Side-chain requirements of a minibinder against a Shewanella HepT-like protein

The target was the HepT-like ribonuclease domain-containing protein from Shewanella.

Target sequence: MAVNTYILSLRSNLDLYQSQLVELRLLLRQRVLSALECRAAERLVQLLLVSCVSVAKHWAKVITGDCPQDAYQAFECLNEKKSRSNALPMPSLDYWGKLIELRDDLIHQSQDLDPKIIPNMIARNETEALFNFINQGINWLAQQEKQAL

Starting minibinder, 74 residues: MEELLEAASKLSPQAEVAFYTAVMRVERESPESEDFAEKAAKVARVLSKLLSDEDDPRKALELAEELIKAMEEE

Predicted structure:
């Protein structure tokens, strides 16, 4: 799939995810989420984390020429090559390691996941960092495609 | 509610989010609907068949809203 098609699809999906997050955040200002709303919140954060990993892998592949073996290696590569990846501030590797674990818990619907984690993350607008990372990667990838002239 | 969540879990992740969004919006407008969860579970099963390989979350949301609203009007 061409990088341009990937970028356009991801941007469109992000706009929808953002609007859906705004709705959930407004509800959280008024009350506790219902069971159904909690499931929606969990799926939405899962999709965002999957998108972060997807972007990180595409980004790392462009920098190194090789596909990362797993999600953590993708972020490790980006962290090691910050100056080549536009030296943008990225949260620590520890931050991404914890988010990768959260992604796995959401995908497997772990019963041990604290039910307050996702609503609190949304209420505190901690998902904004995920959008910032994805947009950073999209913009970087788009610039690389143009410079390949 | 468990039946609704089970049916929804068979949707693609993007369709599942669209479905929950549509359910929340319709339930907000018609909170007294009898058997809402059972009817919504039927909608999730129909969506799974109609959206087979659809990757566009906007199309999924539009279809989910239409089906859930139609369910509530009956």
């Amino acid at each position: 799939m061409a990088v341009n098609t990937y970028i356009l699809s991801l941007r469109s999906n992000l706009d929808l995810y953002q609007s859906q997050l705004v709705e959930l955040r407004l509800l959280l200002r008024q009350r506790v989420l219902s069971a159904l709303e909690c499931r929606a919140a969990e799926r939405l954060v899962q999709l965002l984390l999957v998108s972060c990993v997807s972007v990180a892998k595409h980004w790392a592949k462009v920098i190194t020429g090789d596909c990362p073996q797993d999600a953590y290696q993708a972020f490790e590569c980006l962290n090691e090559k910050k100056s080549r990846s536009n030296a943008l501030p990225m949260p620590s590797l520890d931050y991404w390691g914890k988010l990768i674990e959260l992604r796995d818990d959401l995908i497997h619907q772990s019963q041990d996941l604290d039910p307050k984690i996702i609503p609190n993350m949304i209420a505190r607008n901690e998902t904004e960092a995920l959008f910032n990372f994805i947009n950073q990667g999209i913009n970087w990838l788009a610039q690389q495609e143009k410079q390949a002239l | 509610m468990e039946e609704l969540l089970e049916a929804a879990s068979k949707l693609s992740p993007q369709a599942e989010v669209a479905f929950y969004t549509a359910v929340m919006r319709v339930e907000r407008e018609s909170p007294e609907s009898e058997d809402f969860a059972e009817k919504a579970a039927k909608v999730a099963r129909v969506l799974s068949k109609l959206l087979s390989d659809e990757d566009d979350p906007r199309k999924a949301l539009e279809l989910a809203e239409e089906l859930i609203k139609a369910m509530e009007e009956e």

All structures and effects described here were predicted by computation, and none was measured.

The first round made the swap P13Y in the binder's second helix. Here the change was predicted to lower binding sharply. Pro13 had rested against the target's Leu47, whereas the tyrosine variant could not be placed on the target with confidence. A large ring may not have fitted at this site, and the starting design remained the incumbent.

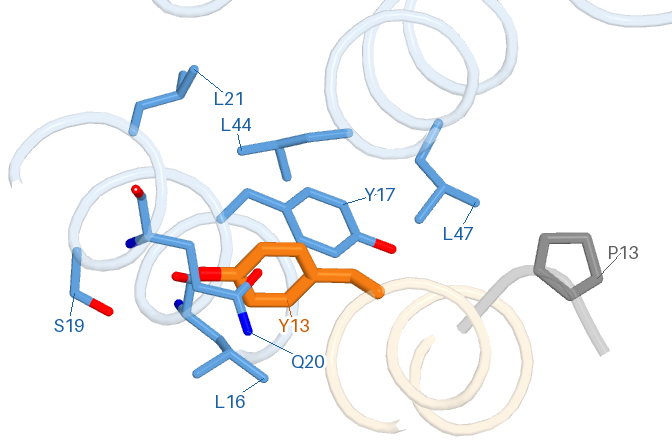
P13Y overlaid on the earlier pose, with the old side chain gray, the new one orange and target residues, including Leu44 and Leu47, blue. Only one of the repeated predictions is pictured each time, with dashes for its possible hydrogen bonds; the text follows the consensus of the predictions, so the two can differ.

When V17Y was applied a turn further along that helix, predicted binding strengthened greatly. Valine had reached only the target's Leu44 and Leu47. Tyrosine kept both and extended to the target's Leu16, Tyr17, Gln20 and Arg43, suggesting that its ring filled a largely nonpolar space between helices. Elsewhere in the binder, Pro13 left the target's Leu47, while Glu16 and Glu27 gained hydrogen bonds to the target's Gln109 and Ser34, respectively. The swap was carried forward.

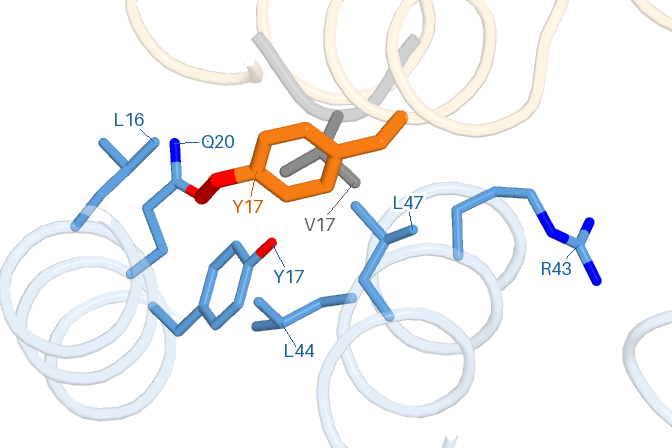
V17Y among the target's Leu16, Tyr17, Gln20, Arg43, Leu44 and Leu47.

The binder with Y17A was expected to bind far less avidly than the new incumbent. Of the surface that tyrosine had covered, alanine touched only the target's Leu44, and the hydrogen bonds to the target's Gln109 and Ser34 disappeared. The binder's Pro13 and Gln14 settled against the target's Leu47, but apparently could not substitute for the ring.

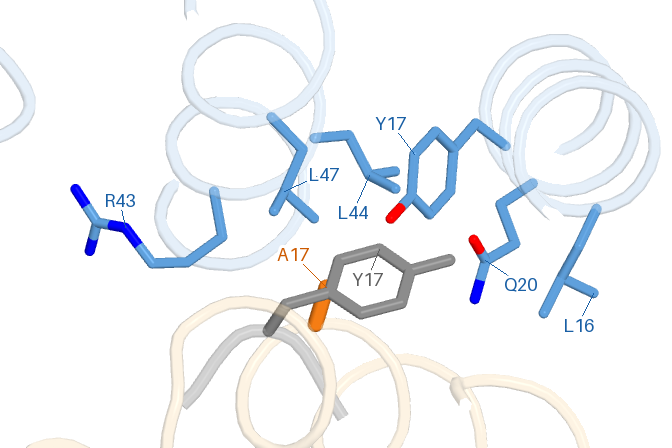
Y17A with the target's Leu16, Tyr17, Gln20, Arg43, Leu44 and Leu47.

Much weaker binding was computed for Y20H, also in the second helix. The binder's Tyr20 had lain across the target's Leu36, Arg39 and Ala40, and no reliable complex emerged with histidine. The smaller, more polar ring was perhaps a poor cover for this patch of mostly aliphatic surface.

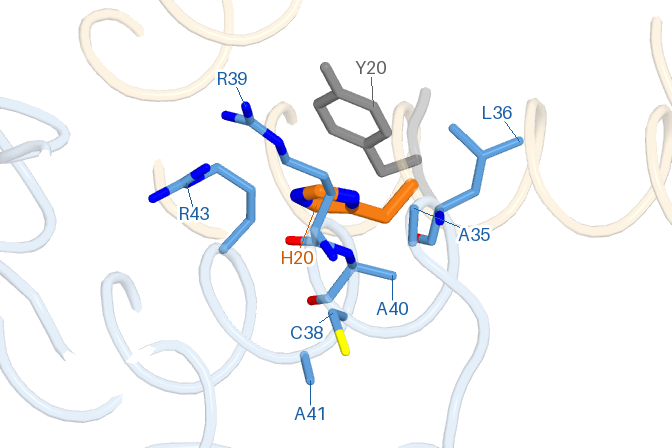
Y20H superimposed on the earlier pose, near the target's Leu36, Arg39, Ala40 and Arg43.

The next round tried E27L, further along the same helix, and here modelled binding fell steeply. Glutamate had formed a hydrogen bond with the target's Ser34 and leaned on its Leu36, despite the like charge of the target's Glu37 nearby. Leucine removed that possible repulsion but found no lasting partner, which suggested that the polar contact was worth more than the charge cost.

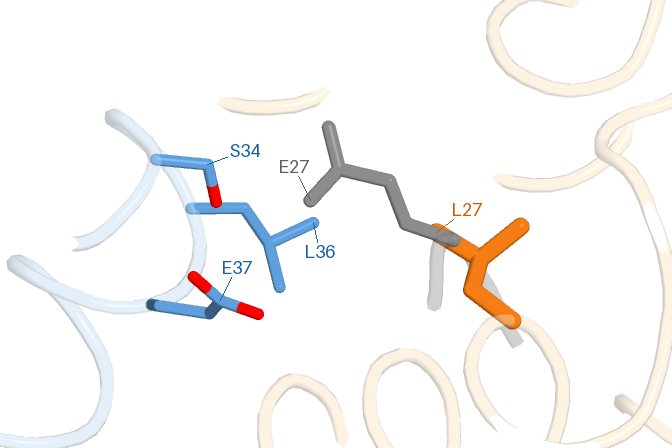
E27L beside the target's Ser34, Leu36 and Glu37.

When L5F was introduced into the binder's first helix, the association was predicted to strengthen. Leucine and phenylalanine both lay against the target's Arg39, so no new partner accounted for the gain. An aromatic face can pair favorably with the flat, positively charged end of arginine, which was one plausible reason. Phe5 joined Tyr17 in the incumbent.

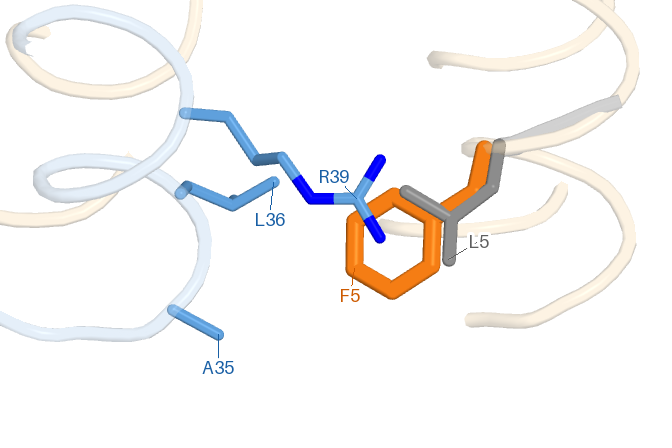
L5F next to the target's Ala35, Leu36 and Arg39.

With E16V in its second helix, the binder was expected to hold the target far less avidly than the incumbent. Glu16 had rested on the target's Arg43, formed a salt bridge with it and hydrogen-bonded to the target's Gln109. The variant had no dependable placement, probably because a short hydrocarbon side chain could supply neither polar interaction.

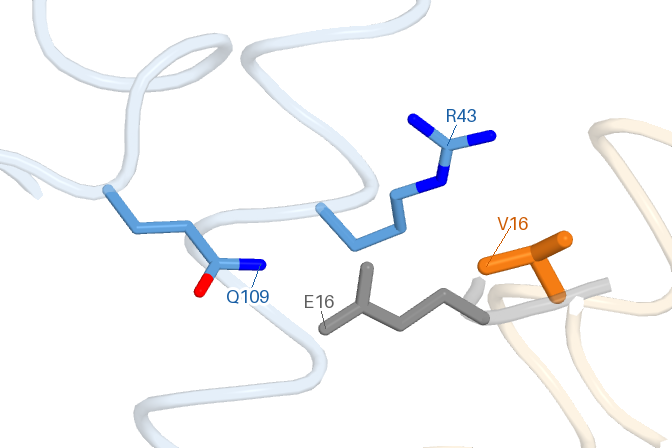
E16V with the target's Arg43 and Gln109.

For R28K, in the same helix, the computation gave weaker binding. Lysine preserved the salt bridge to the target's Glu23 and added contact with its Leu27, while the binder's Thr21 met the target's Gln20. These contacts did not explain the decline, although the broader charged group of arginine may have suited the carboxylate better.

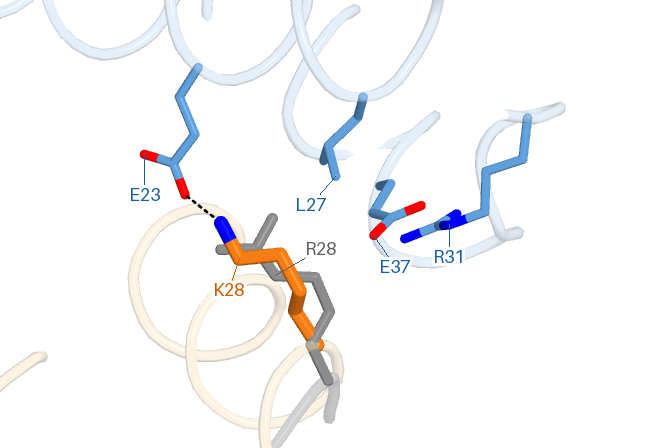
R28K near the target's Glu23, Leu27, Arg31 and Glu37.

Binder position 17 was changed again with Y17E, which was predicted to lower binding severely. The broad contact made by tyrosine gave way to a complex too uncertain to interpret. Placing a carboxylate among the target's Leu16, Leu44 and Leu47 would presumably have been costly, even with its Arg43 close by.

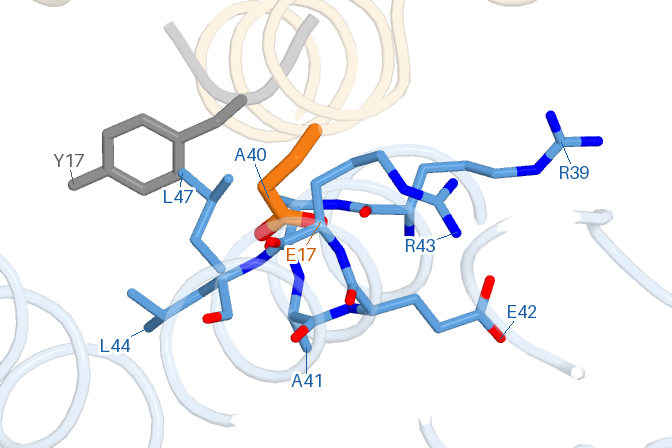
Y17E laid over the earlier pose, with the target's Arg43, Leu44 and Leu47.

When R58Y was applied in the binder's fourth helix, modelled binding weakened. Arginine had hydrogen-bonded to both the side chain and the backbone of the target's Ser12 and touched its Leu16. Tyrosine contacted both residues and bonded to their backbones, but lost the bond to the serine side chain. The binder's Tyr17 also parted from the target's Leu16, and either loss could have contributed.

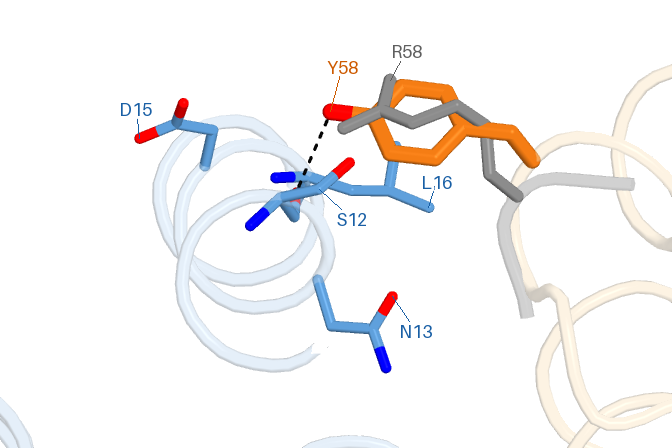
R58Y alongside the target's Ser12, Asn13, Asp15 and Leu16.

The binder carrying F5D was predicted to bind much less avidly than the incumbent. Aspartate formed a salt bridge with the target's Arg39 where the ring had packed, but the binder's Tyr17 lost touch with the target's Tyr17, Gln20 and Arg43. Taken with the leucine result, this implied that the first-helix site favored a broad packing surface over a complementary charge.

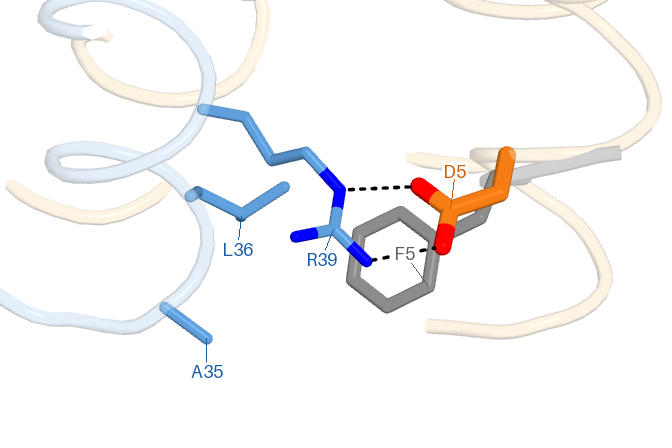
F5D with the target's Ala35, Leu36 and Arg39.

Far weaker binding was computed for P57F, in the fourth helix. Proline had nestled against the target's Asn13, Leu16 and Tyr17, whereas phenylalanine made no consistent contact and the binder shifted. Its Glu2 gained a salt bridge to the target's Arg39, but its Met1 and Leu4 came away from the target's Leu36. The original arrangement seemed to depend on a compact residue here.

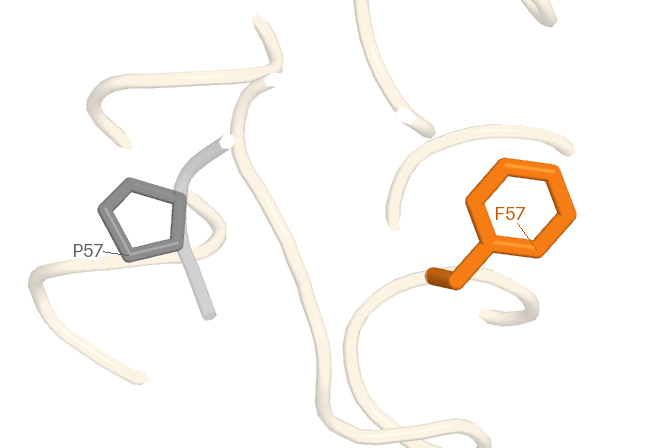
P57F, with the old binder superimposed on the new pose.

Another round placed Y20M in the second helix, and here predicted binding dropped markedly. Methionine reached the same target residues as tyrosine, namely Leu36, Arg39 and Ala40, yet the binder's hydrogen bonds to the target's Gln109 and Ser34 were lost. As histidine had also fared badly, the site appeared to need a full-sized aromatic side chain, possibly to keep the helix seated.

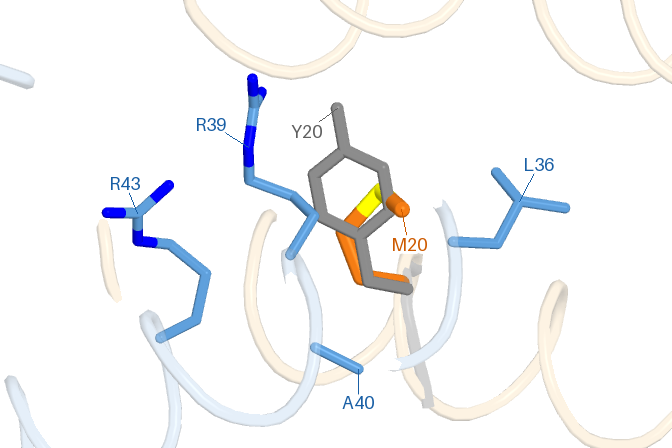
Y20M against the target's Leu36, Arg39, Ala40 and Arg43.

When Y17V restored the starting residue, the modelled association weakened greatly. Valine retained the target's Arg43, Leu44 and Leu47 but fell short of its Leu16, Tyr17 and Gln20, and the bonds to its Gln109 and Ser34 again vanished. The advantage of tyrosine thus persisted with Phe5 in the binder, consistent with a need to span both groups of target residues.

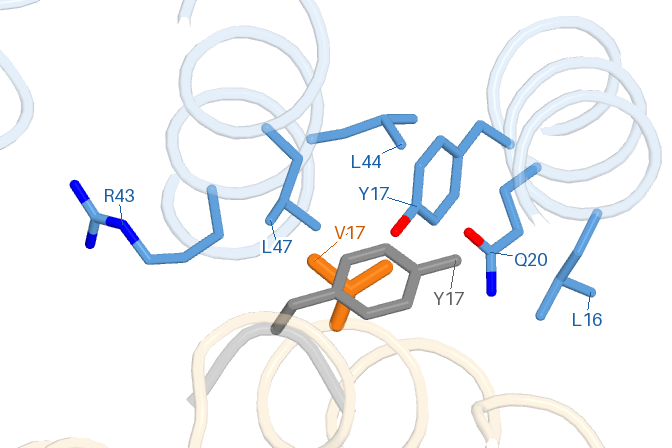
Y17V amid the target's Leu16, Tyr17, Gln20, Arg43, Leu44 and Leu47.

The binder with E27D was expected to bind far less avidly than the incumbent. Aspartate kept the charge but, being a methylene shorter, did not maintain the contacts of glutamate with the target's Ser34 and Leu36. Together with the leucine variant, this suggested that the position required both reach and a polar tip.

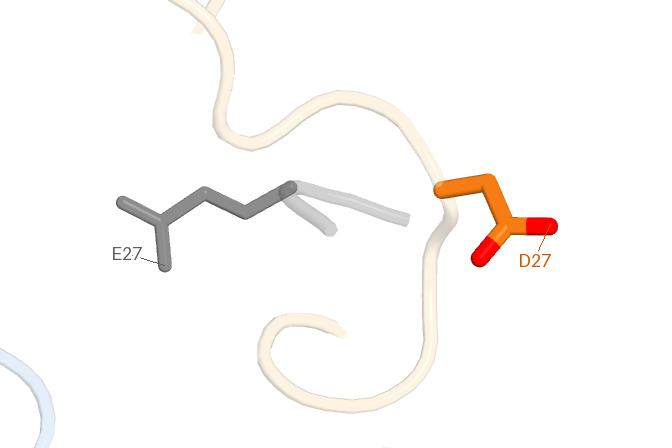
E27D, with the earlier binder overlaid on the new pose.

The computation for L4P, in the first helix, returned much weaker binding. Leucine had sat against the target's Leu36, and proline held no stable contact, although the binder's Phe5 and Phe36 now touched that residue. Both the loss of nonpolar packing and the tendency of proline to disturb helices were possible causes.

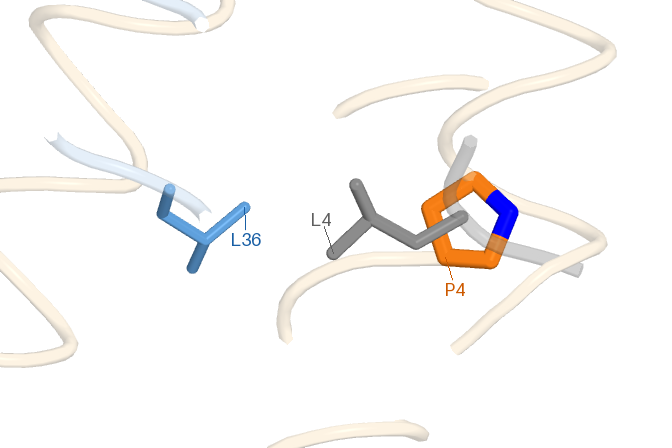
L4P near the target's Leu36.

The following round made L4A at the same site, and this too was predicted to lower binding sharply. Alanine likewise failed to engage the target's Leu36, which again met the binder's Phe5 and Phe36. Because alanine suits helices well, the missing leucine side chain was the simpler explanation for both results.

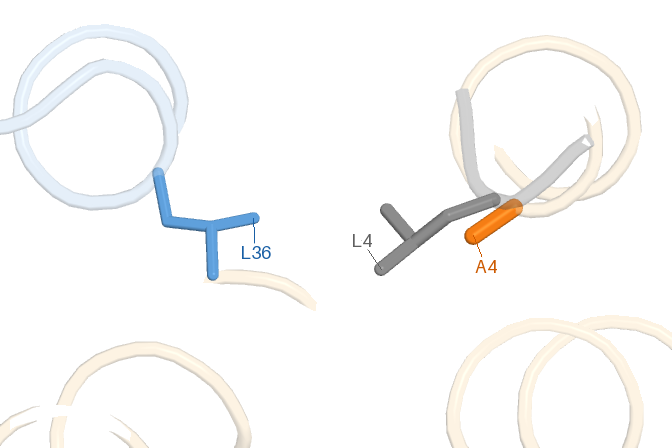
L4A with the target's Leu36.

When V23F was applied in the second helix, the interaction was predicted to weaken greatly. Both side chains touched the target's Leu36, while in the variant the binder's Tyr20 gained the target's Arg43 and the distant Pro57 of the binder lost the target's Leu16. The added bulk may have tilted the binder, but the contacts offered no clear account of so large an effect.

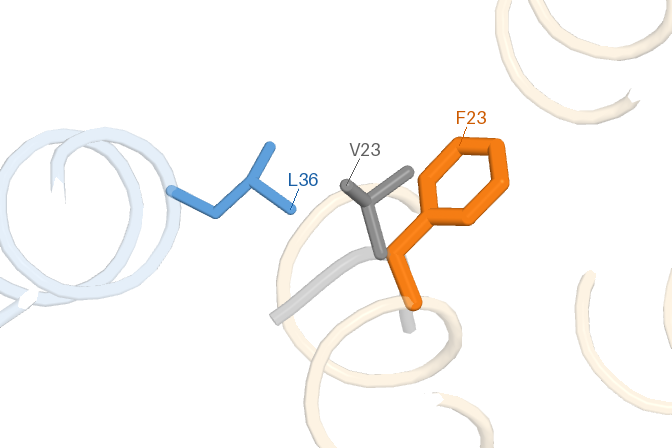
V23F beside the target's Leu36.

With R25Q, also in the second helix, the binder was expected to hold the target much less avidly than the incumbent. Arg25 had made a hydrogen bond to the target's Gln20 and a salt bridge to its Glu23, and the variant yielded no trustworthy arrangement. Glutamine can still form hydrogen bonds, so the lost charge or length was the likelier cause.

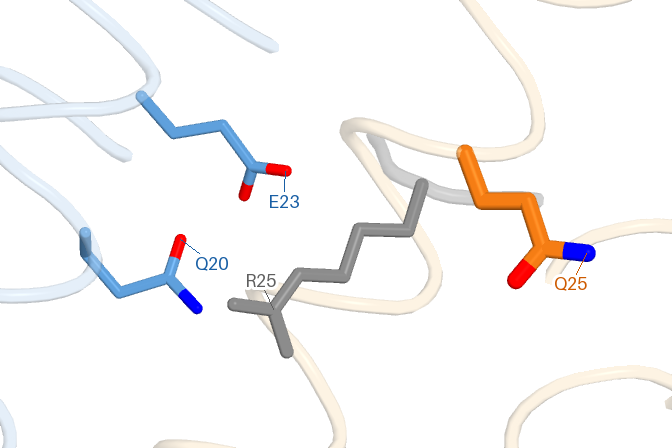
R25Q with the target's Gln20 and Glu23.

The best design overall combined V17Y and L5F. It was predicted to bind far better than the starting design, and its interface was modelled with confidence.

Final sequence: MEELFEAASKLSPQAEYAFYTAVMRVERESPESEDFAEKAAKVARVLSKLLSDEDDPRKALELAEELIKAMEEE

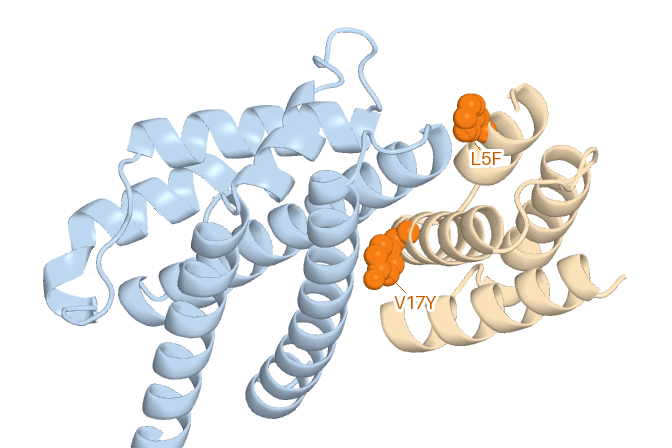
The whole final complex, with the target pale blue, the binder pale orange and the L5F/V17Y side chains as orange spheres.

The predictions favored an interface carried by the binder's second helix, with tyrosine at position 17 spanning the target's Leu16, Leu44 and Leu47, and tyrosine at 20 covering its Leu36, Arg39 and Ala40. Phenylalanine at binder position 5 suited the target's Arg39, while the binder's Leu4 and Val23 enclosed the target's Leu36 together with the untested Met1 and Met24. Around this center, long charged side chains were preferred: glutamate at 16 for the target's Arg43 and Gln109, glutamate at 27 for its Ser34, arginine at 25 and 28 for its Glu23, and arginine at 58 for its Ser12.

The predictions disfavored large rings at binder positions 13, 23 and 57, smaller side chains at 4, 17 and 20, and acidic ones at 5 and 17. Even swaps that conserved charge at 27 and 28 reduced computed binding, so this target appeared to select for the length and shape of a side chain as well as its charge.